# Designing a minibinder against an anti-anti-sigma factor

The target was an anti-anti-sigma factor from an Acidobacteriota bacterium.

Target sequence: MIEKQIADGVITLTVKQDVVATAGVQLKSELMAIIVDDYDQYILDFDQVNSIDSSGVGVLIAAQNDLGRRGNKLKVTNVSAPIHKMFRIMRLDKHFDIEPK

Starting minibinder sequence: SGELMKKLRKILRKAKKIGSDEAVSLAEYLIDEYANSDDDEEMKQLVSKIATDLEKLIKILEEADDDDD

In silico complex, binder last:
Amino acid sequence: MIEKQIADGVITLTVKQDVVATAGVQLKSELMAIIVDDYDQYILDFDQVNSIDSSGVGVLIAAQNDLGRRGNKLKVTNVSAPIHKMFRIMRLDKHFDIEPK
Amino acid sequence: SGELMKKLRKILRKAKKIGSDEAVSLAEYLIDEYANSDDDEEMKQLVSKIATDLEKLIKILEEADDDDD
């Protein structure tokens, strides 16, 4: 389940479950829907996310690739320590903005 | 050796064939990062694990092709 909030040109997607299996499909769908619109900032809130699988990481990379073509950058906030470590090892922190909890 | 790189390139070819944008994006990313990360053992170990996960995902998607051989 994903909640969307738009305020002051900032769109925030709050992910309500781990990004594994079918949740990754829902996340992909929501990300594709919002990146066709022009916002000042794109935030993905991971406060309730404790796990992400390889498919979910691929969704984030694909979304950033699309945003980057417009000069925009995905920001992932409230990232748990285990997920943050995985992102750093993969050097994803140079490709999108990552804020740990 | 280039075993992991060969595995990643095979994964990329299969991901493109089945049309999985997320698998394509991840495989392309890993190919680029692995090529530039010769001495990072932690990176290599994580990439190897991800490649195994991607192989499993691709097999699942291939089987969803309404037929198995």
């Amino acid at each position: 389940m994903i909640e969307k909030q738009i305020a002051d040109g900032v769109i925030t997607l709050t992910v309500k479950q781990d990004v594994v299996a079918t949740a990754g499909v829902q996340l992909k769908s929501e990300l594709m829907a919002i990146i066709v619109d022009d916002y000042d900032q794109y935030i993905l809130d991971f406060d309730q996310v404790n796990s992400i699988d390889s498919s979910g990481v691929g969704v984030l990379i694909a979304a950033q690739n699309d945003l980057g073509r417009r000069g925009n950058k995905l920001k992932v906030t409230n990232v748990s320590a285990p997920i943050h470590k995985m992102f750093r090892i993969m050097r994803l922190d140079k490709h999108f903005d990552i804020e740990p909890k | 050796s280039g075993e992991l790189m060969k595995k990643l390139r095979k994964i990329l070819r299969k991901a493109k064939k089945i049309g999985s944008d997320e698998a394509v994006s991840l495989a392309e990313y890993l190919i680029d990062e692995y090529a530039n990360s010769d001495d990072d053992e932690e990176m290599k170990q994580l990439v190897s694990k991800i490649a195994t996960d991607l192989e499993k995902l691709i097999k699942i998607l291939e089987e969803a092709d309404d037929d198995d051989d």

All structures and binding outcomes described here were computed, not measured.

## Helix 3 and the target's methionines

The first step changed I to Y at binder position 50, in helix 3, where the isoleucine lay against target M90. In silico, this lowered affinity, and the starting design remained the baseline. The tyrosine kept M90 and reached target S54 and V57, while binder M43 gained target I89. The added contacts did not explain the loss, though the ring may have been too bulky.

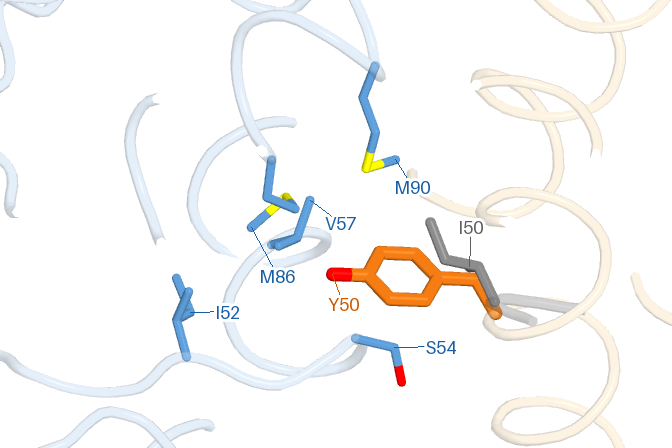
I to Y at binder position 50 near target S54, V57 and M90, with the old side chain gray, the new one orange and target residues blue. These views use one predicted model apiece and draw its polar contacts as dashes; some don't hold up in repeat predictions, and the text doesn't count them.

The next change was L to F at binder position 46, which rested on a hydrophobic patch formed by target M86, I89 and M90. With it applied, predicted binding was reduced. Phenylalanine met the same residues, and the backbone of binder N36 gained a hydrogen bond to target R91, but binder I50 lost target M90. The larger ring may have disturbed the neighboring packing.

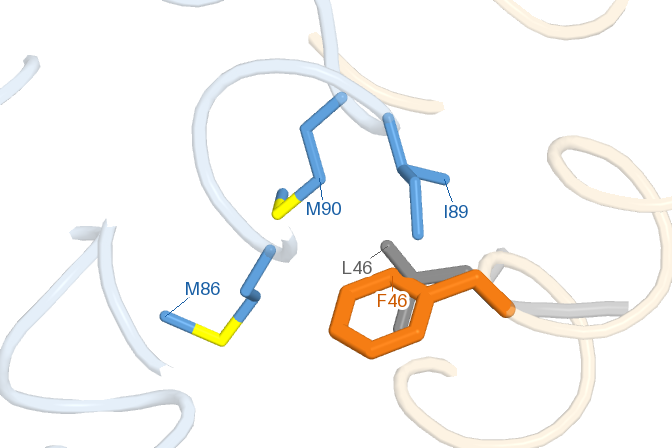
L to F at binder position 46, with target M86, I89 and M90.

L to F at position 46 was then paired with D to E at binder position 53, whose aspartate hydrogen-bonded to target S54. Introduced into the baseline, the pair produced a predicted loss in binding. F46 retained its patch, but the glutamate only grazed target D53 and S54. Binder I50 again lost target M90, and binder S25 lost target I61. Since phenylalanine alone had been unfavorable, the glutamate's share was unclear.

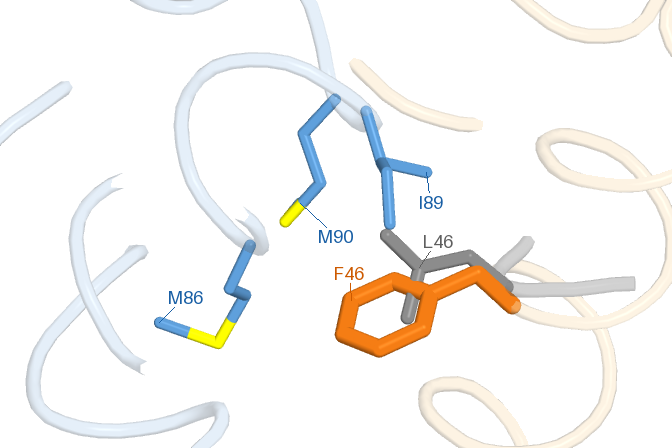
L to F at binder position 46 in the paired variant, beside target M86, I89 and M90.

## The region around target D53

Farther along helix 3, L was changed to K at binder position 57, which had no consistent contact with the target. The result was a probable improvement in binding, and K57 entered the baseline. The lysine formed a salt bridge with target D53 and touched S55, while the binder's own D53 settled against target S54 and hydrogen-bonded to its backbone. A complementary charge apparently suited this polar region better than leucine.

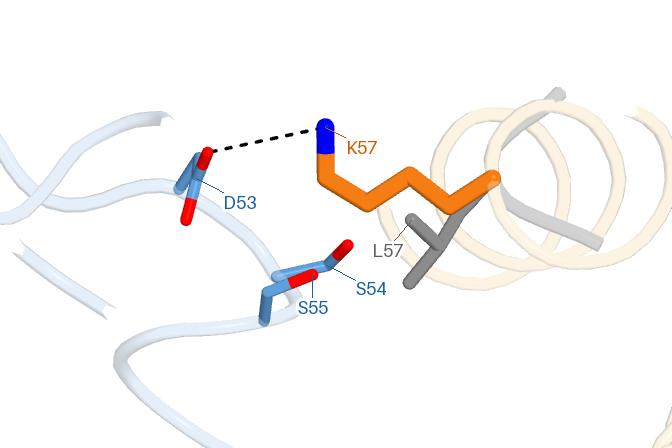
L to K at binder position 57, with target D53, S54 and S55.

## Helix 2 and the hydrophobic surface

Y was changed to D at binder position 29, in helix 2. The tyrosine had nestled among target I61, M90, L92 and H95, hydrogen-bonding to the backbone of M90, R91 and L92. Modelled affinity fell sharply. No reliable binding arrangement emerged, plausibly because a short, charged side chain could not replace a ring on this largely nonpolar surface.

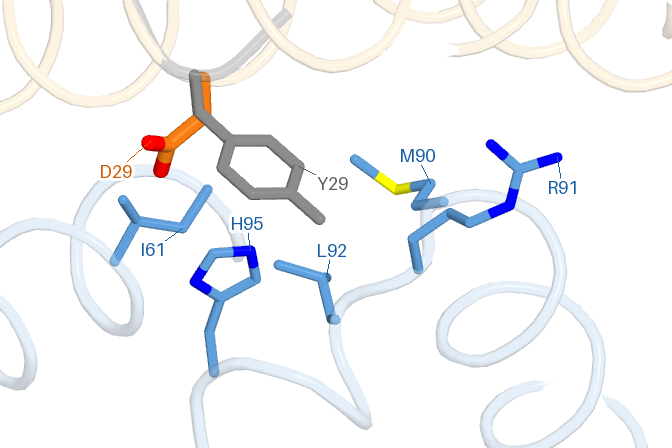
Y to D at binder position 29, laid onto the earlier design's pose, with target I61, M90, L92 and H95.

The same tyrosine, with its packing and backbone hydrogen bonds, was next changed to R. Predicted binding was greatly reduced. Again the complex could not be placed with confidence, suggesting that the site suited neither charge, even on a long side chain.

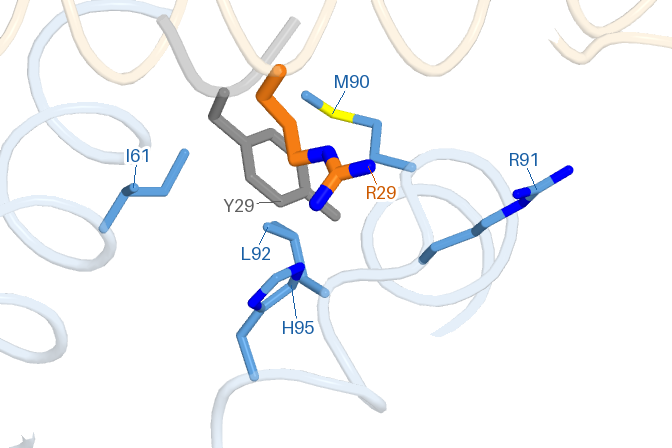
Y to R at binder position 29, with target I61, M90, L92 and H95.

One step combined L to H at binder position 26, which touched target S54, with L to Q at position 46, on the M86, I89 and M90 patch. Together they produced a large computed loss in binding. The histidine hydrogen-bonded to the backbone of target S54 and reached V57, G58 and I61, while the glutamine kept only I89 and M90. Burying polar groups was probably costly, although the two effects could not be separated.

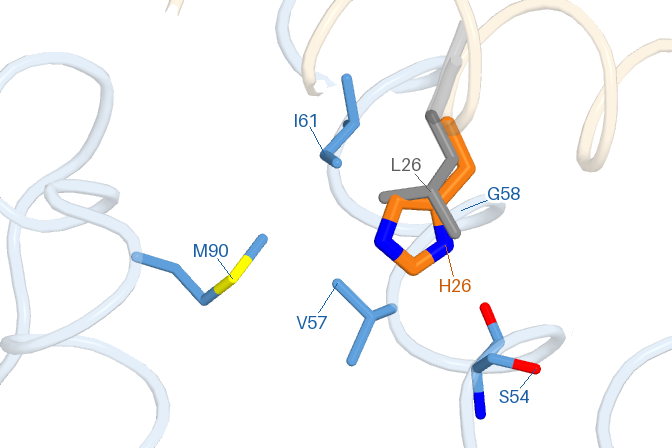
L to H at binder position 26, with target S54, V57, G58 and I61.

Binder position 29, between target I61 and the M90 to H95 stretch, was then changed from Y to Q. A severe impairment of binding was predicted. Glutamine touched target I61 and L92 and hydrogen-bonded to H95 and the M90 backbone. Binder L30 and E33 gained contacts, but binder D40 lost its salt bridge to target R91. Hydrogen bonding seemingly could not substitute for a broad aromatic face.

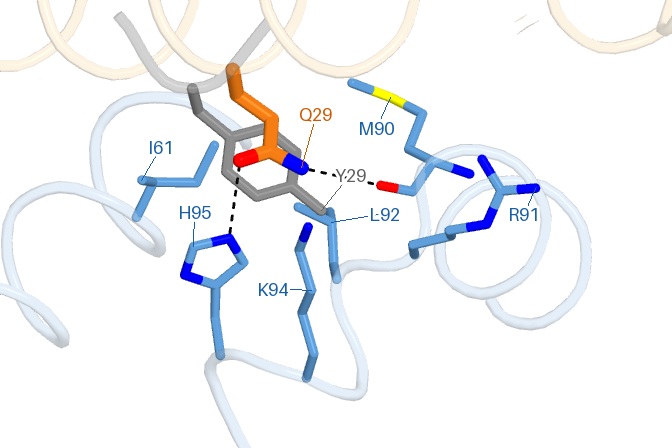
Y to Q at binder position 29, with target I61, M90, L92 and H95.

## Helix 3 from target M86 to S54

L was changed to N at binder position 46, replacing the side chain that spanned target M86, I89 and M90. In silico, affinity dropped steeply. Asparagine reached only I89, although binder E33 gained contact with target R91. Its polar amide was probably a poor partner for the hydrophobic patch.

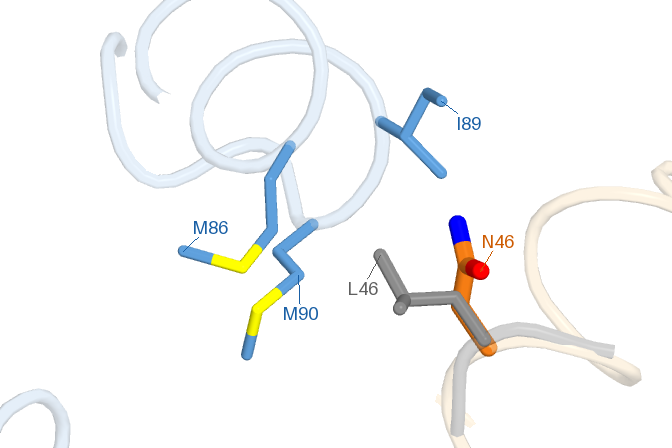
L to N at binder position 46, with target M86, I89 and M90.

L to D at that same patch position was combined with D to P at binder position 53, the hydrogen-bonding partner of target S54. With both applied, predicted binding was far weaker. The model gave no dependable pose. Either a charge on the nonpolar patch or a helix-distorting proline could have been responsible.

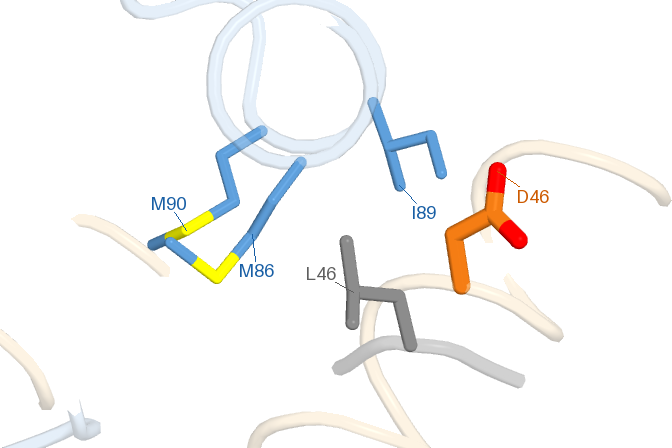
L to D at binder position 46, with target M86, I89 and M90.

In another step, binder position 53 alone was changed from D to Y, replacing the aspartate that engaged both the side chain and backbone of target S54. This produced a large predicted loss in binding. Tyrosine touched S54 without hydrogen-bonding to it, and binder K57 lost its salt bridge to target D53. The bulky ring appeared to disrupt the local polar network.

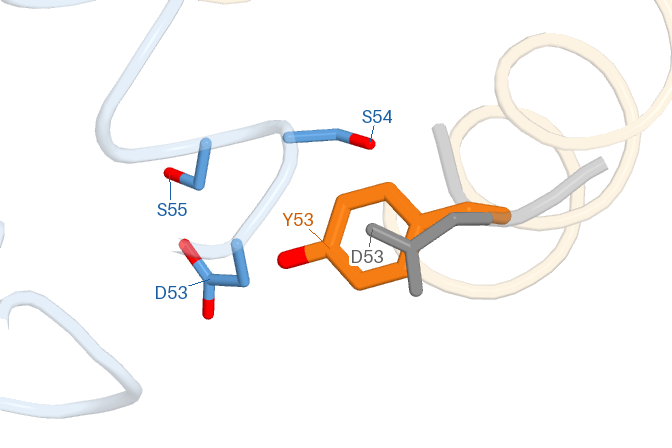
D to Y at binder position 53, with target D53, S54 and S55.

L to F at position 46, on the methionine patch, was next paired with L to I at binder position 54, which only brushed target S54. The outcome was a probable impairment of binding. Both new residues kept the old contacts. Binder K57 gained a hydrogen bond to target S54 but packed less against target D53, and binder D53 lost its packing and backbone bond with S54. Phenylalanine alone might have accounted for the decline.

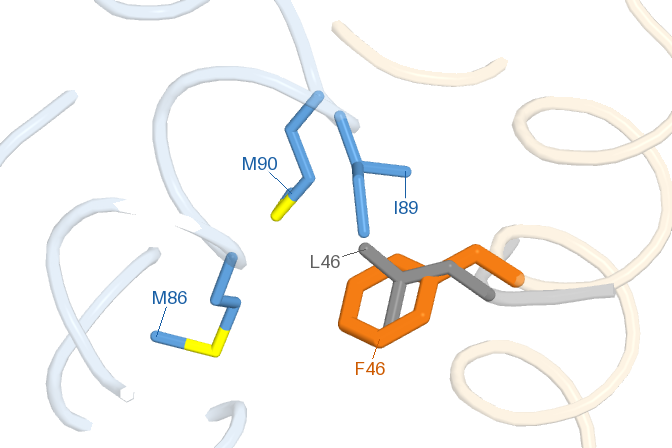
L to F at binder position 46, from the variant carrying I54, with target M86, I89 and M90.

Binder position 46, still contacting target M86, I89 and M90, was then changed from L to V. Computed affinity was essentially unaltered, and leucine was retained. Valine kept I89 and M90 but not M86, suggesting that a compact aliphatic side chain mattered more than reaching the whole patch.

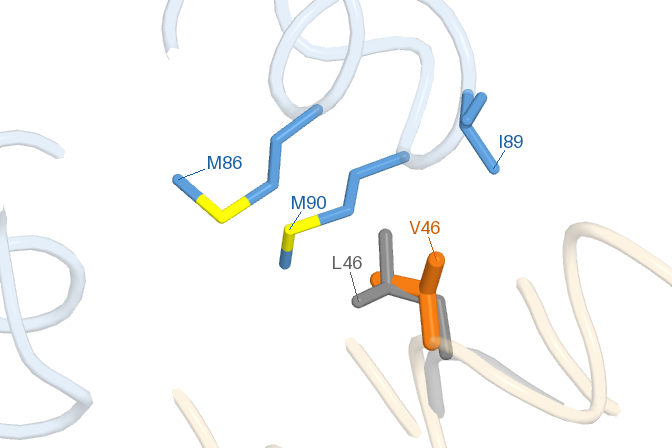
L to V at binder position 46, with target M86, I89 and M90.

## Helix 2 and its neighbors

S to A at binder position 25, beside target A62, was combined with Y to W at position 29, among target I61, M90, L92 and H95. With these changes, predicted binding was enhanced, and both joined the baseline. Alanine touched I61 as well as A62. Tryptophan lay against I61, R91, L92 and H95, keeping a backbone hydrogen bond only to M90. A broader ring and a nonpolar, helix-favoring alanine could each have helped, but neither was tested alone.

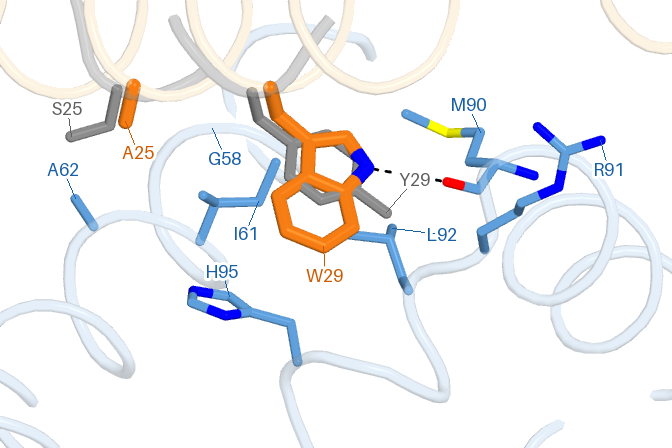
S to A at binder position 25 and Y to W at position 29, with target I61, A62, M90, R91, L92 and H95.

L to A at binder position 26, against target S54, accompanied L to M at position 46, against target M86, I89 and M90. Introduced into the baseline, they produced a large modelled loss in binding. Alanine scarcely reached target S54 and G58, methionine missed M86, and binder W29 lost target H95. Because valine had missed M86 without penalty, the shortened position 26 was a plausible cause, though unproven.

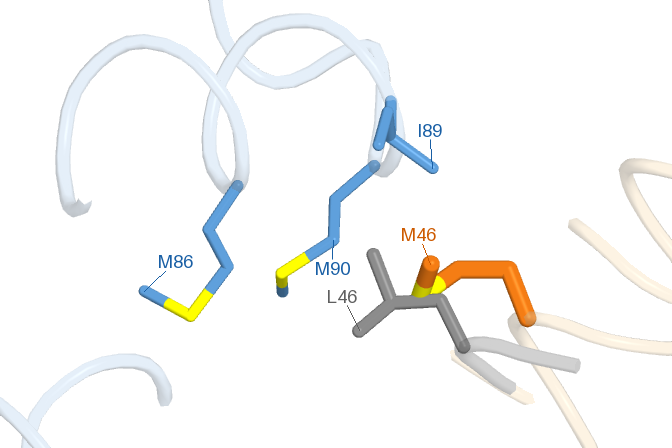
L to M at binder position 46, with target M86, I89 and M90.

A was changed to I at binder position 23, a helix 2 residue without persistent target contact. Binding showed a probable improvement, and I23 was carried forward. The isoleucine also stayed clear of the target. Binder L26 gained target I61 and binder L54 gained target S54, while binder D53 and K57 lost some packing. The benefit was presumably indirect, perhaps through the fit between the binder's helices.

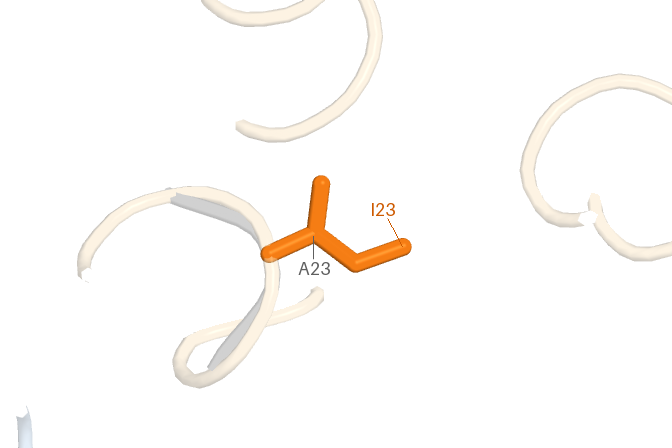
A to I at binder position 23, with no target residue close enough to be drawn.

M was changed to L at binder position 43, in helix 3, where it touched target I89. In silico, affinity was about the same, and methionine was kept. Leucine made the same contact, so either nonpolar side chain seemed adequate.

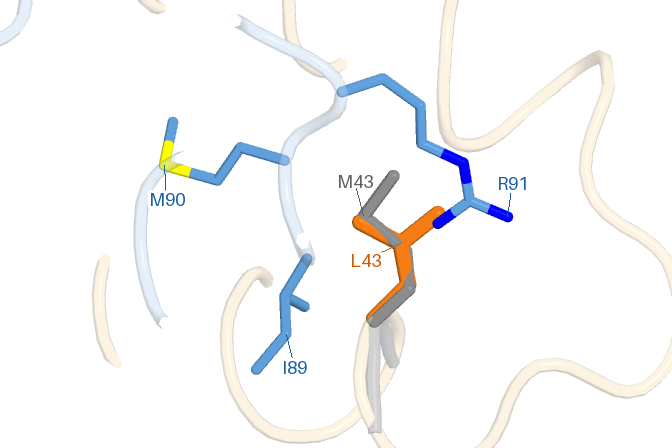
M to L at binder position 43, with target I89, M90 and R91.

## What the target wants from a binder

The best design carried A to I at position 23, S to A at 25, Y to W at 29 and L to K at 57. It was predicted to bind far better than the starting design, with a confidently modelled interface.

Final minibinder sequence: SGELMKKLRKILRKAKKIGSDEIVALAEWLIDEYANSDDDEEMKQLVSKIATDLEKKIKILEEADDDDD

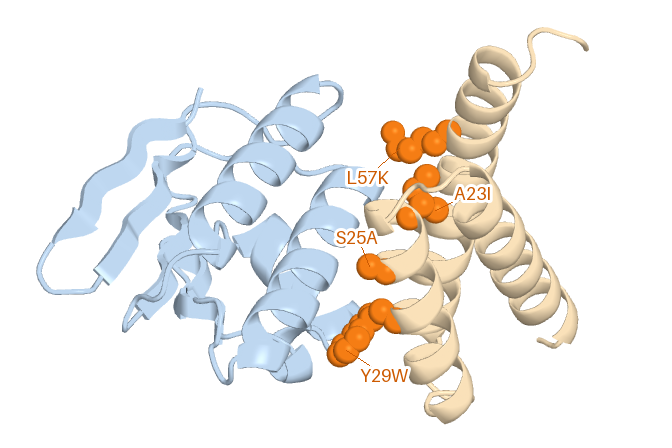
The final complex, with the target pale blue, the binder pale orange and side chains differing from the start as orange spheres.

The predictions favored a hydrophobic center bordered by complementary charges. Binder position 29 needed a large aromatic residue against target I61, L92 and H95, with tryptophan preferred when accompanied by A25. Position 46 called for leucine or valine against target I89 and M90, supported by isoleucine at 50 and methionine or leucine at 43. Leucine at 26 was best retained, although it was never changed alone, and isoleucine was favored at 23, away from direct contact.

At the polar edge, the models favored binder D53 for target S54 and binder K57 for target D53. Salt bridges from binder E22, E33, D40 and E42 to target K28, K94, R91 and K85, respectively, completed the rim but were not tested directly. The predictions argued against nonaromatic polar or charged residues at 29, polar residues at 46, and aromatic rings at 46, 50 or 53, even where these preserved or added contacts.